Substitutions in a Helical Minibinder

The target was the CAAX prenyl protease 2/Lysostaphin resistance protein A-like domain-containing protein from Oxalobacteraceae.

Target sequence: MYAPSAWDGVRLLLLSPLLEETVVRAGLQEWLMRRSSAAVWPALASAAAFSLLHLGSGWQAALAVLAPGLVLAMLYARTRSWRWCALAHSGMNAFAISVCSF

Starting binder: SIKEIMKLLMIAQAIENMKYIDDYRARVQDLEEGGDDDDFEEELEELEREFEKKLIYMIIFQIIMKLLL

Here is the predicted structure of the unmutated complex.
Amino acid sequence: MYAPSAWDGVRLLLLSPLLEETVVRAGLQEWLMRRSSAAVWPALASAAAFSLLHLGSGWQAALAVLAPGLVLAMLYARTRSWRWCALAHSGMNAFAISVCSF
Amino acid sequence: SIKEIMKLLMIAQAIENMKYIDDYRARVQDLEEGGDDDDFEEELEELEREFEKKLIYMIIFQIIMKLLL
């Protein structure tokens, strides 16, 4: 394995967290939380949606992002800040790149 | 090339998502600070319908980009 290209770095550390968290957390999870009295269902739905967005890369990818997706959903439920979720998401991607590079 | 166009679309969409979410939240906050008149509830309902439409668009875009990449 080798270091990602500059585009892969920008995509994984910047664009993907921004796009995914604005859609999944600030969009879907927020919309569900306004329509629900409990935080559990919106968090589960957002984590499921996050995993489904990765299904095109294979079922292993969808499964692999389930735990991170739940962490980000819980973070959003507590902070209501998609920016904190995007930062955490970027950090998770950076960690994955570091581990996979070796 | 098609791949360069897709990269530009991802960048543009990321910027648009951030701007819209910030604007939406500011508009909701302004309405809540405006009080409890009849215009408040009508404006909030229209804002929520706009949000739902935008959410559908953002989800579709994300699905398309994930399928193409």

Every binding outcome here was computed from predicted structures, and nothing was measured.

The first candidate carried L55->V and I63->K in the binder's second helix. The predicted verdict was an equivalent binder. The shorter V55 still touched target G27 and L28 but no longer reached W31, while K63 added a hydrogen bond to the backbone of target L52. Loss and gain may have cancelled, and the starting design remained the parent sequence.

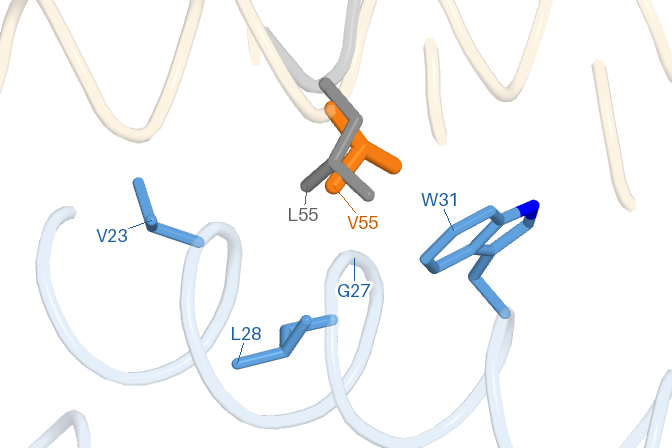
L55->V beside target V23, G27, L28 and W31, with the old side chain gray, the new one orange and the target blue. Throughout, dashed lines are the polar contacts of just the one model drawn; the text counts only contacts that most of the models share.

Next came F51->H in the second helix and L69->Q at the C-terminus, predicted to bind more tightly than the parent sequence. H51 kept the phenylalanine's packing against target G27 and W31, and its polar ring also hydrogen-bonded to the G27 backbone. Q69 hydrogen-bonded to target R11, where leucine had made no lasting contact. Either new bond could have helped, and both substitutions were carried forward.

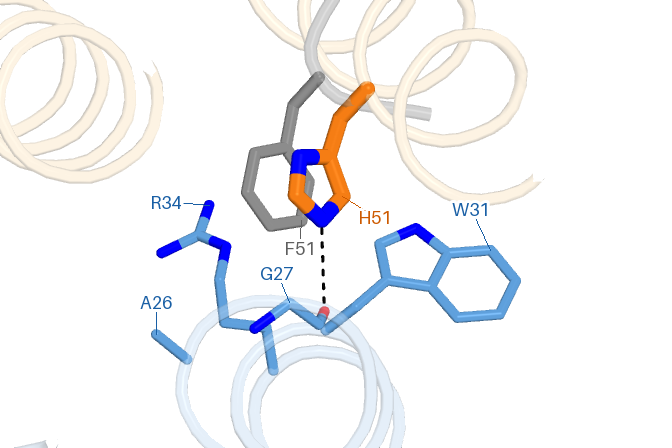
F51->H with target A26, G27, W31 and R34.

K3->P with I21->V, both in the first helix, lost heavily on predicted affinity. No reliable complex emerged. Binder K3 had been clear of the target, while I21 had rested on target A26. Proline can disrupt a helix, but the two effects could not be separated.

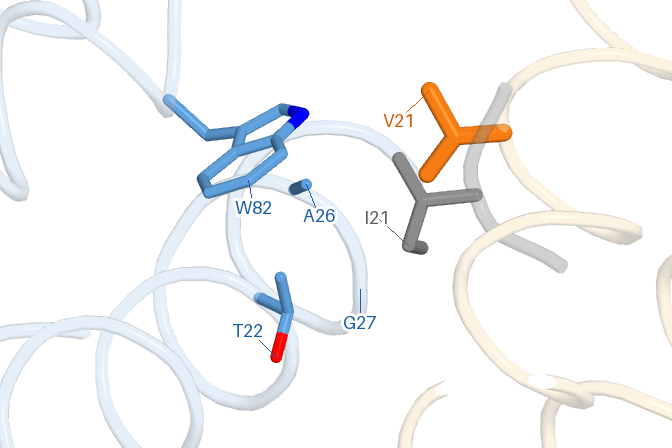
I21->V in the parent's pose, with target T22, A26 and W82.

Pairing I21->V with I5->F gave a candidate expected to be far looser than the parent sequence. Again the model could not place it confidently. Binder I5 had no regular target contact, so the contacts offered little explanation. Although this candidate and the last shared valine, neither tested it alone.

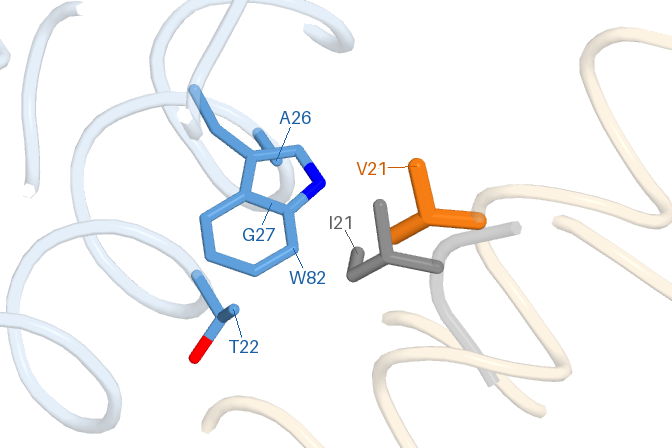
I21->V overlaid on the parent's pose near target T22, A26, G27 and W82.

For M10->A and K66->Q, the prediction was a severely impaired binder, with no dependable pose. In the first helix, M10 had lain against target R11, L15 and L19. In the second, K66 had formed a salt bridge with target E20. Removing either the hydrophobic bulk or the positive charge could have been costly.

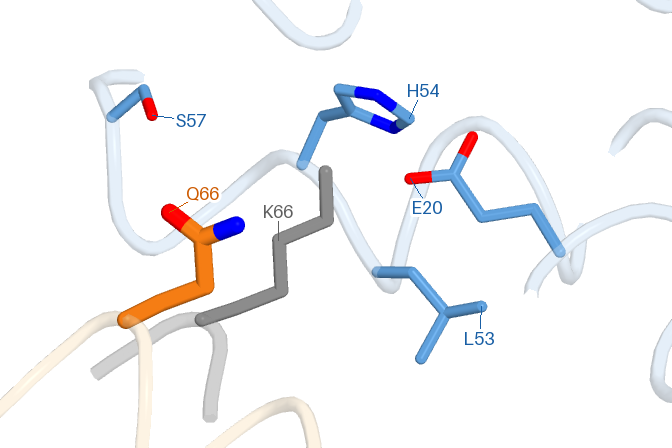
K66->Q in the parent's pose, with target E20, L53 and H54.

The candidate with K7->W and I21->M was modelled as looser than the parent sequence. The binder's new tryptophan extended the lysine's contact with target W7 to V10, R11 and L15. M21 reached target T22 and G27 as well as A26. Broader contact thus did not ensure a better prediction, and the contacts left the decline unexplained.

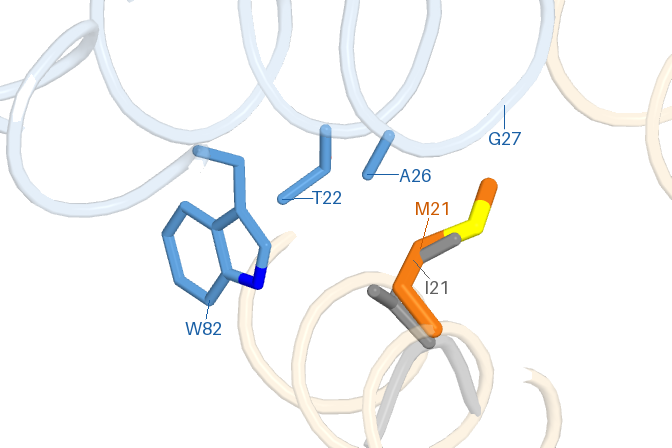
I21->M with target T22, A26, G27 and W82.

M58->F with Q62->Y, in the second helix, lost to the parent sequence on predicted affinity. F58 touched target V23 as methionine had. Y62 kept the glutamine's contacts with target L19 and L53 and added hydrogen bonds to S16 and E20. However, the salt bridge from binder K66 to E20 disappeared, suggesting that tyrosine competed for that carboxylate.

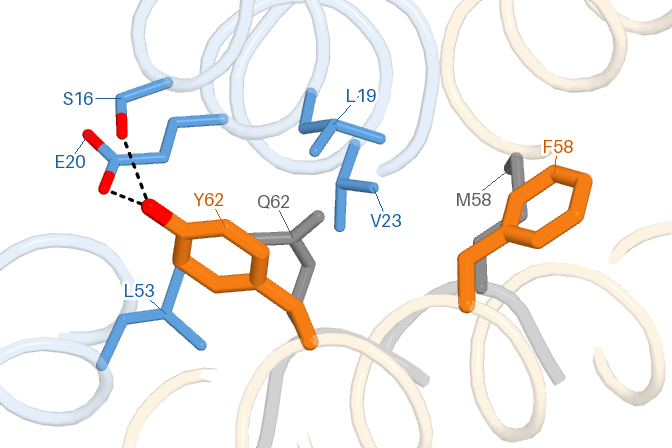
Q62->Y and M58->F with target S16, L19, E20, V23 and L53.

D22->W and E32->D, in the first helix, were expected to bind far more loosely, and yielded no trustworthy complex. Binder D22 had paired with target R83, and binder E32 with target R34. Tryptophan removed one negative charge and aspartate shortened the reach of the other, plausibly compromising both salt bridges.

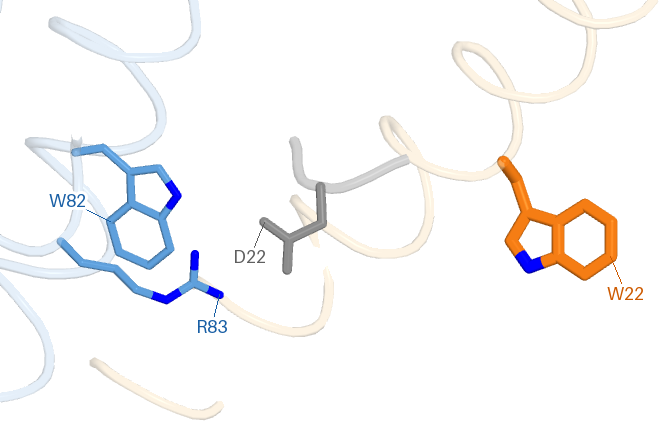
D22->W in the parent's pose, with target W82 and R83.

The next candidate combined I21->V with Q62->L, and the computed verdict was an improved binder. V21 touched target T22 and W82 in addition to A26, and neighboring binder D22 gained a hydrogen bond to W82. L62 exchanged the glutamine's contact with target L19 for E20 and V23, keeping L53. Leucine plausibly suited this largely nonpolar patch without competing for the charge on E20. Both substitutions entered the parent sequence, so valine's earlier results had evidently depended on the accompanying changes.

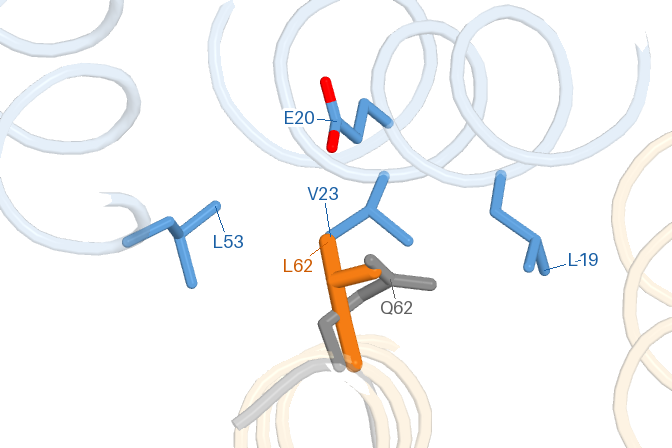
Q62->L with target L19, E20, V23 and L53.

L55->K with Q69->E was predicted to be much looser, with no convincing bound arrangement. Lysine put a charge where leucine had met target G27 and L28, a likely penalty on a nonpolar surface. Glutamate might have paired with target R11 in place of the glutamine's hydrogen bond, but no reliable structure showed this.

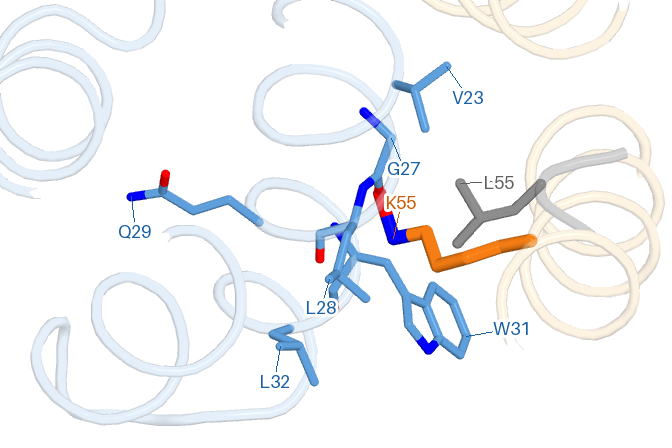
L55->K with target V23, G27, L28 and W31.

Against the parent sequence, M10->F with L67->F lost on modelled affinity. F10 met the same target residues as methionine, namely W7, R11, L15 and L19. In the second helix, F67 lost the leucine's faint contact with target G56. The rings found no new partners, and binder E52 lost its salt bridge to target R35, but the cause remained uncertain.

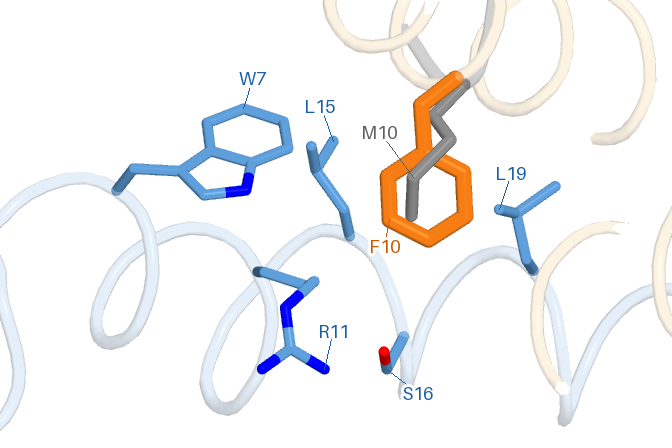
M10->F with target W7, R11, L15 and L19.

V21->I with R25->D, in the first helix, was expected to bind less tightly than the parent sequence. Of the valine's partners, I21 kept only target A26. R25 had bonded to target E30 and the R80 backbone, whereas D25 paired with target R34. Binder E32 and E48 lost their own salt bridges to R34, so the new acid may merely have displaced them.

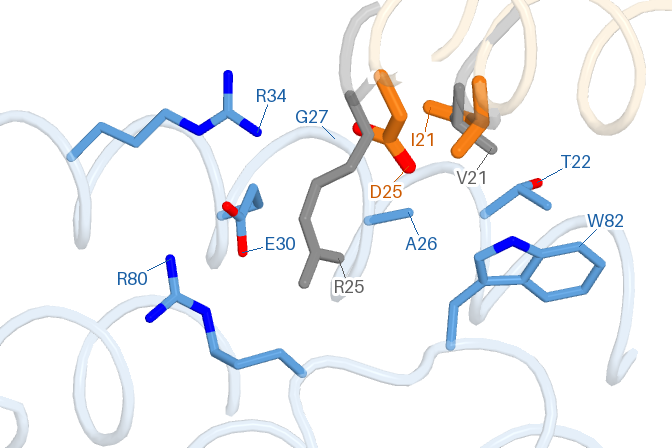
V21->I and R25->D with target T22, A26, E30, R34, R80 and W82.

E48->K and L55->F, in the second helix, gave a binder predicted to be greatly impaired. Its placement was unresolved. Lysine reversed a charge that had paired with target R34, inviting repulsion, and phenylalanine may have been too bulky against target G27 and L28.

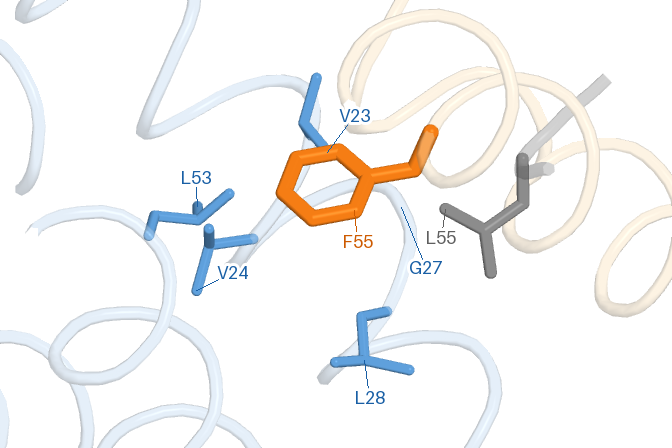
L55->F in the parent's pose, with target V23, G27 and L28.

The candidate bearing Q13->E and Q69->L was computed to be far looser than the parent sequence. In the first helix, E13 gave up the glutamine's contact with target L19, perhaps because a charge suited that nonpolar neighbor poorly. L69 touched target R11 but could not supply the glutamine's side-chain hydrogen bond.

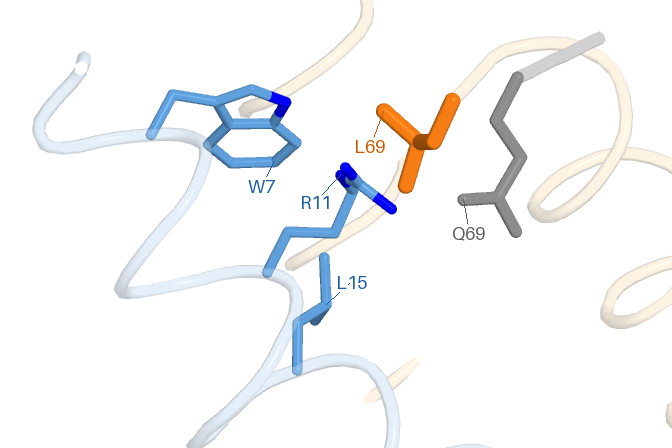
Q69->L with target W7, R11 and L15.

K7->A with I63->L lost by a wide margin on predicted affinity, and no pose was credible. Binder K7 had lain against target W7, and I63 against target L53. Alanine lacked the lysine's long aliphatic stem, and leucine altered the branching, although such modest changes did not clearly explain so large a decline.

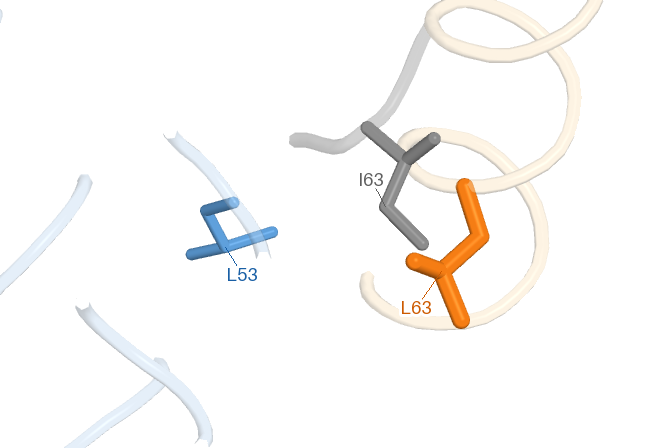
I63->L with target L53.

E52->V and F61->T, in the second helix, were expected to bind more tightly than the parent sequence. V52 kept the contact with target W31 but gave up the glutamate's salt bridge to R35. T61 lost the phenylalanine's marginal contact with target L19. A nonpolar neighbor may have suited W31, but the contacts did not account for the gain. Both substitutions were retained.

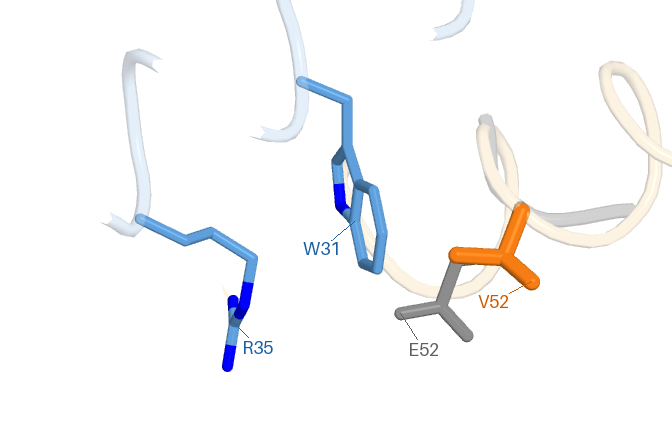
E52->V with target W31 and R35.

For V21->I with M58->F, the predicted verdict was an impaired binder. F58 pressed more fully on target V23 than methionine had, but I21 again lost target T22 and W82. Binder D22 also lost its hydrogen bond to W82, and R25 its salt bridge to target E30. The smaller valine may have let this part of the helix seat better.

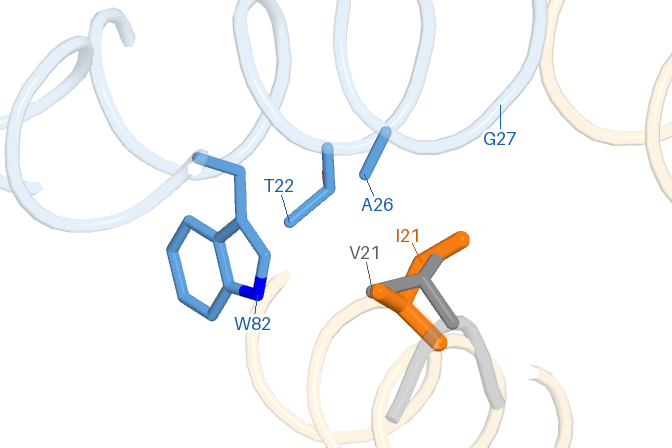
V21->I with target T22, A26, G27 and W82.

The best design therefore carried I21->V, F51->H, E52->V, F61->T, Q62->L and L69->Q. Its interface was modelled confidently, and its predicted binding was far better than that of the starting design.

Final binder: SIKEIMKLLMIAQAIENMKYVDDYRARVQDLEEGGDDDDFEEELEELEREHVKKLIYMIITLIIMKLLQ

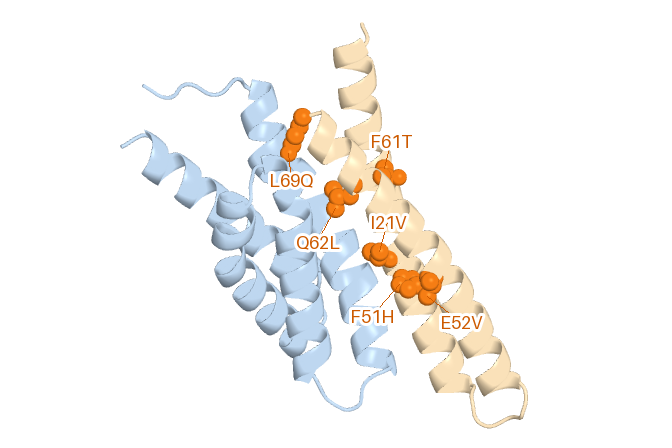
The final complex, with the target pale blue, the binder pale orange and the substituted side chains as orange spheres.

The predictions favored moderately sized nonpolar side chains at the center of the interface. These were binder M10 against target W7 and L15, V21 against T22, A26 and W82, V52 against W31, L55 against G27 and L28, and L62 and I63 against L53. Binder I11, A14 and M18 covered target L15, L19 and L18, while K7 lay on W7 and the uncharged Q13 on L19.

Around this core, the favored design used hydrogen-bonding side chains, with binder N17 at target T22, H51 at the G27 backbone, E48 at W31 and Q69 at R11. It also matched charges, pairing binder D22 with target R83, R25 with E30, E32 with R34, and K66 with E20.

The predictions disfavored candidates that removed or reversed these charges, shortened positions 7 or 10 to alanine, put a charge at 13 or 55, or introduced large aromatic rings at 7, 10, 22, 55, 58 or 62. Because every substitution was tested with a partner, these preferences were inferences from pairs and did not establish the effect of any single residue.